# Designing a Minibinder Against an OmpH Family Protein

The target is an OmpH family outer membrane protein from unclassified Flavobacteriaceae, and the sequence below may be one domain of it. The binding site lies mostly on helices, with a few loop residues at its edges. Its difficulty is its mixed chemistry: acidic and basic side chains sit close together at one end, while exposed aromatic rings sit beside lysines and arginines at the other. A binder has to pair charges correctly in one place and cover greasy surface in another, using one small protein.

Nothing here has been measured in a laboratory. The structures are computed, and each mutation is judged by how favorably a structure prediction model rates the resulting interface.

Target sequence: MVLAQNRARIGFMDMDRVLENLNDYKDANAALEDKISFWKEEIRNKQTKIDELQQKLDLERPLLTEELIEEREEDIAFEQEELNTYQQKRFGPQGDWLAQKVIFIQPIQDKILEAVKEVAENRKLDYVFDRSAEILVFHSEKKYDISSLVVKYINQKDKKKAREELVESRKQEQNAARQKVLEKRKREMDSIRKAKASEQK

Starting design, a 77-residue minibinder: SENEEIVRERFEEIAEKVIKKNPDMSVDQIRFLLRRKLEKEVAIAYRRGLLPFLKADEIMDEVIDEAIEYYKELKKR

Modelled complex:
Amino acid sequence: MVLAQNRARIGFMDMDRVLENLNDYKDANAALEDKISFWKEEIRNKQTKIDELQQKLDLERPLLTEELIEEREEDIAFEQEELNTYQQKRFGPQGDWLAQKVIFIQPIQDKILEAVKEVAENRKLDYVFDRSAEILVFHSEKKYDISSLVVKYINQKDKKKAREELVESRKQEQNAARQKVLEKRKREMDSIRKAKASEQK
Amino acid sequence: SENEEIVRERFEEIAEKVIKKNPDMSVDQIRFLLRRKLEKEVAIAYRRGLLPFLKADEIMDEVIDEAIEYYKELKKR
Repeated sequence: MVLAQNRARIGFMDMDRVLENLNDYKDANAALEDKISFWKEEIRNKQTKIDELQQKLDLERPLLTEELIEEREEDIAFEQEELNTYQQKRFGPQGDWLAQKVIFIQPIQDKILEAVKEVAENRKLDYVFDRSAEILVFHSEKKYDISSLVVKYINQKDKKKAREELVESRKQEQNAARQKVLEKRKREMDSIRKAKASEQK
Repeated sequence: SENEEIVRERFEEIAEKVIKKNPDMSVDQIRFLLRRKLEKEVAIAYRRGLLPFLKADEIMDEVIDEAIEYYKELKKR
């Protein structure tokens, strides 16, 4: 009953390698890094302000009344709380950093999942496991690794889409140029007609 | 600093695993991968109250720079 034996055809993929070989992923990371760098600089500026206020208070403390010292300490505490709130907003457990990561990366993950589905169908694979996940994999043969095929599929689809978008853009430019010529001719004919009407009077 | 050393050691462990698992990436690729893996750990260290965010981020950058220099030396051999 060898013909009744069902063997699962299993493929492997390394998500880390796929992502690091996709230009869209690199572009998304660059955009995300720009936002993160801005937020880090804002935090750094706020921390510097607090440090300067604290240093100034420490130097001036012997010259200040207790009331003035307390006021300075309250100002510093306020600035520290504002910094803490800003840090939580951007980098806390549900911070903007994680939300932005989802927005930039989700479309890329969707493209990879589509590519994995197509490659798996073409190779007649029943399952594809992500080697970079926390699943323990002791060994897998290189011939069962579809990472390069997934990257190739995505790149081919992106090139086809880019070509199609260029053709459509040129078509729209041609249509816009033709409409401009037609409007110019209409204005010229109207001007000639008005000029002739003025001559007869 | 005891928290700084704990966090640094954790980041170094992760960086070693990433390098060992990926000996054939370009330097640019391994740098991006290291950052992706360690950014999660920066967030964890901050969330657990081990370090202020900027200090954990600074340690990540230092660990990545050191790991990249080590990786470059491995590729020369």

In the starting model, the binder's helix 2 does most of the work. Its Arg36 and Lys37 form salt bridges with target Asp16, and its Tyr46 packs on target Phe91. Helix 3 adds Phe53, Leu54 and Asp57 around target Lys40, Ile43 and Arg44. This design is the first reference.

## 1. N22Y

With N22Y, the overall complex is predicted to be more tightly bound. Position 22 lies in the loop before the binder's helix 2, where Asn22 hydrogen-bonds to target Arg17. Tyr22 hydrogen-bonds to target Asp14 instead and packs on Asp14, Asp16 and Arg17. A likely reason is size: the larger aromatic side chain covers more of this charged patch while keeping a polar group. The variant becomes the reference.

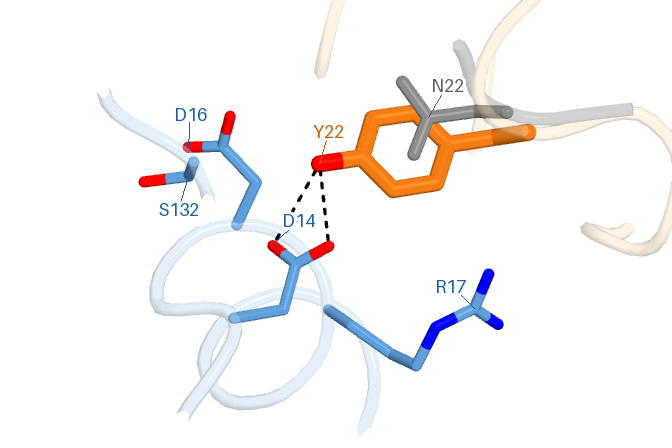
Close-up of N22Y, with the old side chain in gray, the new one in orange and target residues Asp14, Asp16, Arg17 and Ser132 in blue. Only one of the repeated predictions is pictured each time, with dashes for its possible hydrogen bonds; the text goes by what most predictions agree on, which may be fewer bonds.

## 2. Q29V

Owing to Q29V, the complex weakens greatly in the prediction. Gln29, on helix 2, hydrogen-bonds to the backbone of target Glu20 and to the side chain of Asn21, and also packs on Glu20. The model with Val29 is too uncertain for its contacts to be read. The probable problem is polarity, since valine cannot replace hydrogen bonds made by a glutamine side chain. The reference is unchanged.

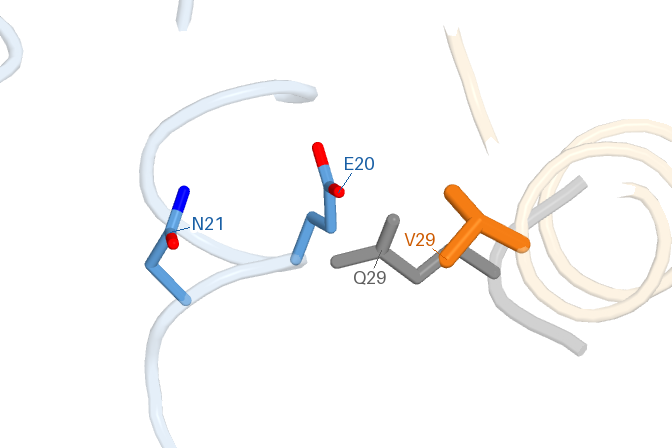
Close-up of Q29V, with target residues Glu20 and Asn21.

## 3. R36Y

Binding after R36Y is predicted to be weaker. On helix 2, Arg36 forms a salt bridge with target Asp16 and a hydrogen bond with target Tyr25. Tyr36 loses both and only grazes Tyr25 and Lys101. Elsewhere, binder Asp57 gains a salt bridge with target Arg44, while Gln29 loses its hydrogen bond to Asn21. The contacts alone do not settle whether the lost charge or the bulky new ring is to blame. The reference stays as it was.

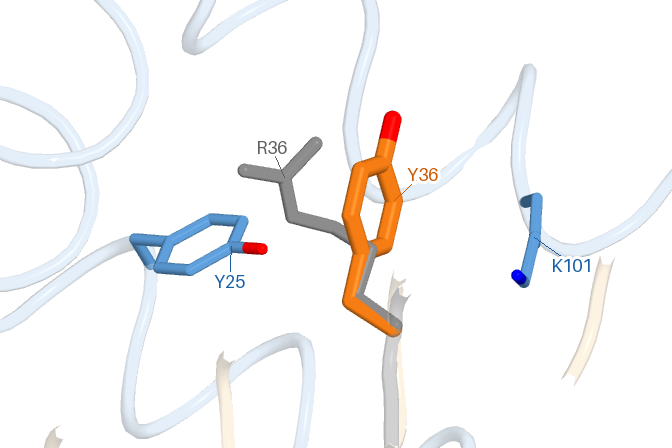
Close-up of R36Y, with the old binder laid onto the new pose and target residues Tyr25 and Lys101 shown.

## 4. K21V and K37V

Quick pass on K21V and K37V together: the pair seems to hurt predicted binding badly. Lys21, at the helix 1 end of the interface, hydrogen-bonds to the backbone of target Arg131. Lys37, on helix 2, forms a salt bridge with target Asp16. Neither valine has a pose reliable enough to describe. Valine carries no charge and cannot make either polar contact, which plausibly explains the loss, but the pair does not show which lysine matters more. The reference is retained.

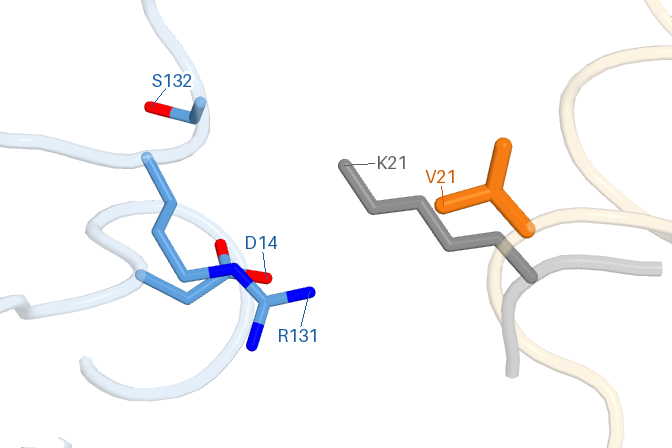
Close-up of K21V, with target residues Asp14, Arg131 and Ser132.

## 5. R36G

Note re R36G: it is predicted to leave affinity for the target as is. This variant returns to position 36 on helix 2 and removes the side chain altogether. The salt bridge to target Asp16 and the hydrogen bond to Tyr25 disappear, leaving Gly36 with only a slight touch on Lys101. Since losing those contacts costs little here, the weaker prediction for R36Y more likely reflects the tyrosine's bulk than the missing arginine. The reference does not change.

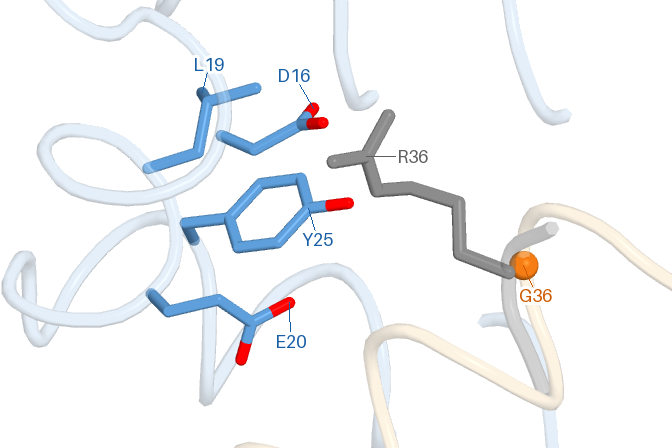
Close-up of R36G, with target residues Asp16, Leu19, Glu20 and Tyr25.

## 6. E39F

With E39F, the overall complex seems more tightly bound, as far as the model can tell. Glu39, on helix 2, makes only glancing contact with target Ile36, Trp97 and Lys101. Phe39 packs on Ile36, Lys40, Phe91 and Trp97. The likely reason is that a hydrophobic ring suits this largely greasy, aromatic surface better than a charged side chain does. Binder Leu54 also gains packing on target Gln47, Asp57 gains a salt bridge with Arg44, and Arg35 no longer crowds the like-charged Lys40. This variant is carried forward as the reference.

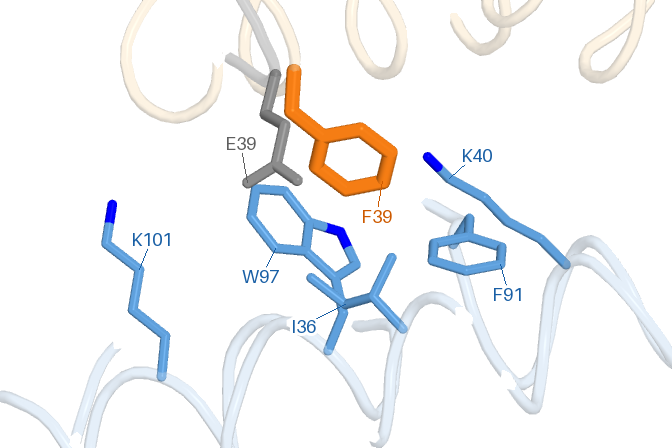
Close-up of E39F, with target residues Ile36, Lys40, Phe91, Trp97 and Lys101.

## 7. R77Q

Owing to R77Q, the complex is expected neither to strengthen nor to weaken. Residue 77 is the binder's last, in a loop, and neither Arg77 nor Gln77 holds a steady contact with the target. Removing a positive charge that touches nothing would be expected to matter little. Binder Arg35 does come back near target Lys40, a like-charge approach with no visible penalty overall. The reference stands.

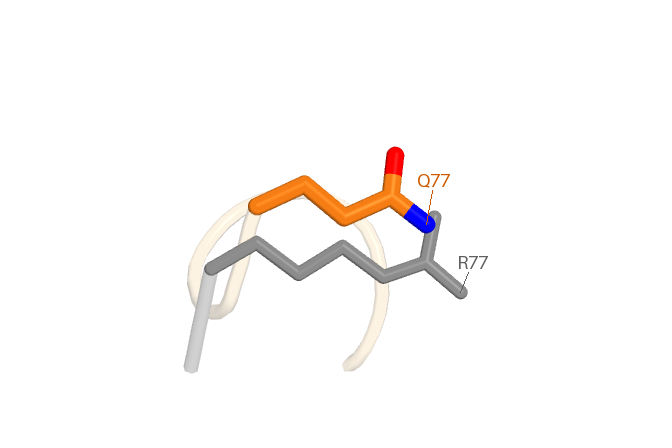
Close-up of R77Q, where no target residue is close enough to be drawn.

## 8. K17E

Binding after K17E is predicted to be about the same. Position 17 is on helix 1, away from the interface, and neither Lys17 nor Glu17 makes a steady target contact. Even a full charge reversal seems to go unnoticed, presumably because no target group is near enough to respond. Arg35 again sits close to target Lys40. The reference remains in place.

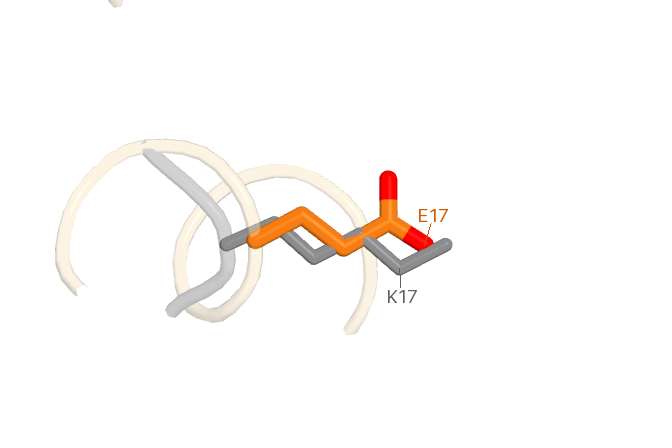
Close-up of K17E, where no target residue is close enough to be drawn.

## 9. Q29E and R36L

Quick pass on Q29E and R36L together: the pair seems binding-neutral in the prediction. Both positions are on helix 2. Glu29 gives up Gln29's hydrogen bonds and sits near the like-charged target Glu20, though it still packs there. Leu36 loses Arg36's salt bridge to Asp16 and hydrogen bond to Tyr25, and only skims Leu19, Tyr25 and Asn29. Meanwhile, binder Phe32 gains packing on Glu20 and Tyr25, Tyr22 gains a hydrogen bond to Asp16, and Met25 loses its packing on Glu20. These gains may offset the losses, but the two mutations cannot be separated. The reference is kept.

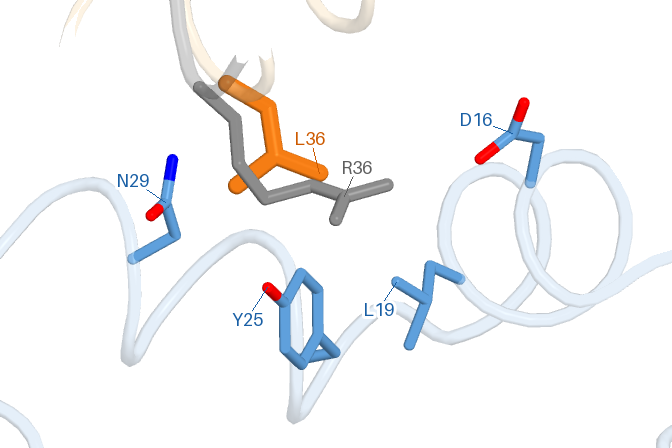
Close-up of R36L, with target residues Asp16, Leu19, Tyr25 and Asn29.

## 10. D24E and K37N

Note re D24E and K37N: together they are predicted to weaken affinity for the target greatly. Asp24, in the loop before helix 2, forms a salt bridge with target Arg17, and Glu24 keeps it. Lys37, on helix 2, has a salt bridge with target Asp16, whereas Asn37 makes no steady contact. The lost positive charge at position 37 is the more visible change, so it is the likelier cause, though D24E is not cleared by this pairing. The reference is unaltered.

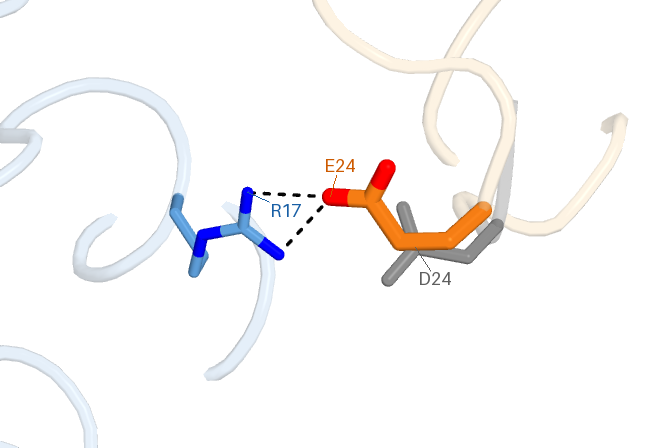
Close-up of D24E, with target residue Arg17.

## 11. A43V and R47Q

With A43V and R47Q, the overall complex is predicted to be more tightly bound. Both residues are on helix 2, facing the aromatic end of the site. Ala43 packs on target Trp97, and the larger Val43 reaches Phe91 as well. Arg47 packs on Gly92 and Pro93; Gln47 keeps that packing and adds hydrogen bonds to the backbone of Phe91 and Gly92. Tyr46 gains packing on Phe91, while Gln29 loses its packing on Glu20. Added hydrophobic surface and new polar contacts both fit the result, but their shares are unknown. This double variant becomes the reference.

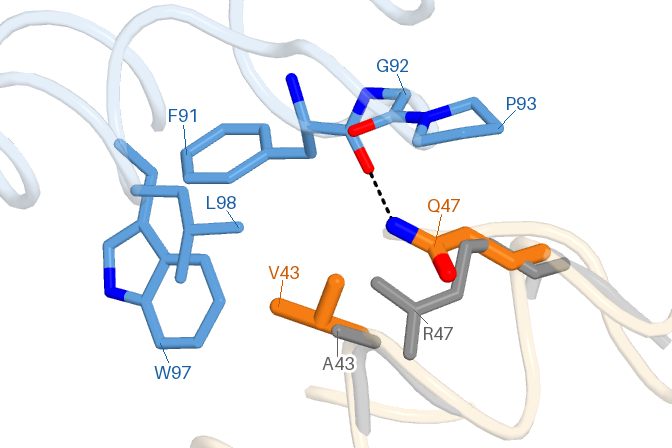
Close-up of A43V and R47Q, with target residues Phe91, Gly92, Pro93, Trp97 and Leu98.

## 12. R35E and Y71H

Owing to R35E and Y71H, the complex is predicted to hold about as well as before. Arg35, on helix 2, only brushes target Glu33, and Glu35 has no steady contact. Tyr71, on helix 3, touches nothing on the target, and neither does His71. With so little interface at stake, a neutral result is unsurprising. The reference persists.

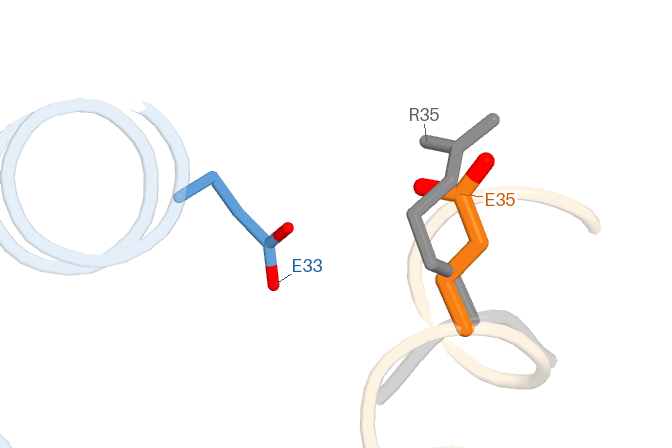
Close-up of R35E from the double variant, with target residue Glu33.

## 13. K55E

Binding after K55E is predicted to be the same, or nearly so. Position 55 is on helix 3, beside the interface residue Leu54, but neither Lys55 nor Glu55 makes steady contact with the target. The charge reversal probably has no close partner to help or harm it. The reference stays put.

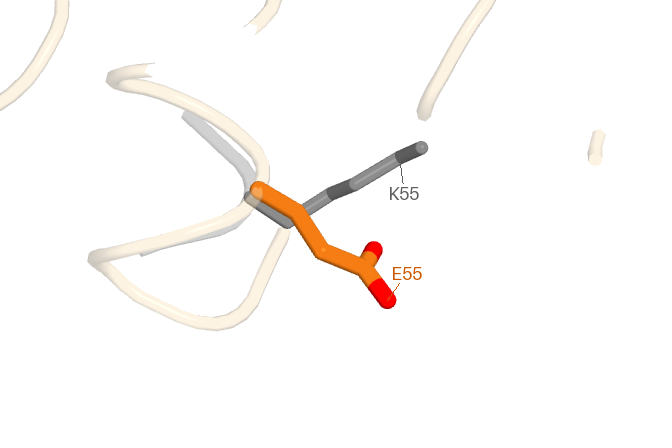
Close-up of K55E, where no target residue is close enough to be drawn.

## 14. R35E

Quick pass on R35E alone: it seems binding-neutral in the model. This isolates one half of an earlier pair on the same reference. Arg35's faint touch on target Glu33 is lost, and Glu35 gains nothing steady. That touch was probably too slight for its charge to count. The reference is the same as before.

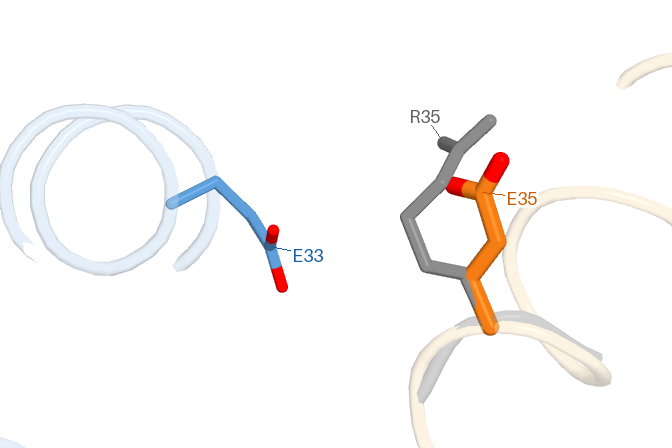
Close-up of R35E as a single mutation, with target residue Glu33.

## 15. M25F

Note re M25F: predicted affinity for the target stays about as it is. Met25 sits in the loop before helix 2 and packs on target Arg17 and Glu20. Phe25 packs on the same two residues. Both side chains are large and hydrophobic, which probably explains why they are interchangeable here. The reference is not replaced.

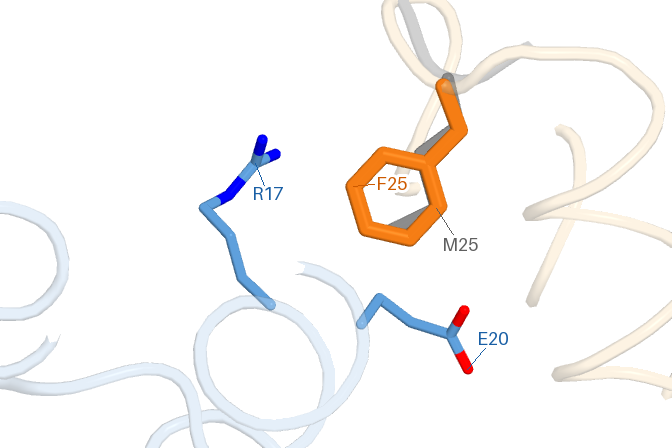
Close-up of M25F, with target residues Arg17 and Glu20.

## The final design

The best design combines N22Y, E39F, A43V and R47Q. It is predicted to bind far better than the starting design, with a confidently modelled interface, though whether it binds in reality is unknown.

Final design: SENEEIVRERFEEIAEKVIKKYPDMSVDQIRFLLRRKLFKEVVIAYQRGLLPFLKADEIMDEVIDEAIEYYKELKKR

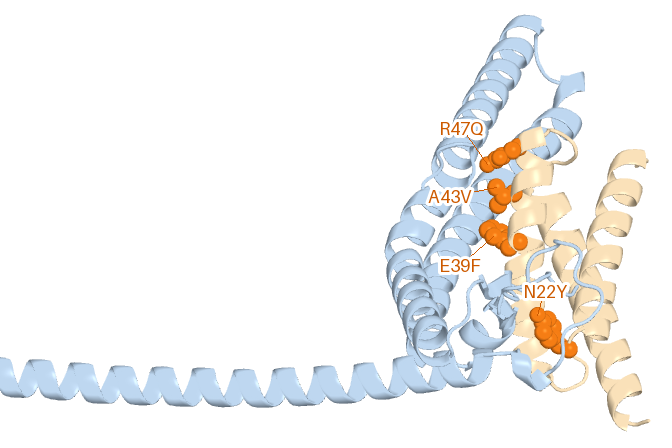
The whole final complex, with the target in pale blue, the binder in pale orange and the side chains that differ from the start as orange spheres.

## What this target wants from a binder

At the charged end of the site, the predictions favor a tyrosine at binder position 22, over target Asp14, Asp16 and Arg17. They also favor keeping Lys37 opposite Asp16: both variants that lost it were predicted to be far worse, though each carried a second mutation. Lys21 deserves caution for the same reason. An acid at position 24 pairs with Arg17, but glutamate there has been tried only in a losing pair. Position 25 accepts methionine or phenylalanine.

Position 29 should stay polar. Valine is predicted to be very damaging, while glutamate has been tolerated only alongside R36L. Position 36 is more forgiving than its contacts suggest: glycine is neutral, as is leucine alongside Q29E, but tyrosine is best avoided.

At the aromatic end, the predictions favor phenylalanine at position 39, against target Ile36, Lys40, Phe91 and Trp97. Valine at 43 and glutamine at 47 are favored as a pair, with their separate contributions unresolved. Tyr46, Phe53, Leu54 and Asp57 complete this contact surface and have not been varied, so keeping them is the cautious choice.

Positions 17, 35, 55 and 77 appear free to change in the ways tried, and position 71 probably is too. They offer room to adjust other properties, but little prospect of better predicted binding through the swaps tried here.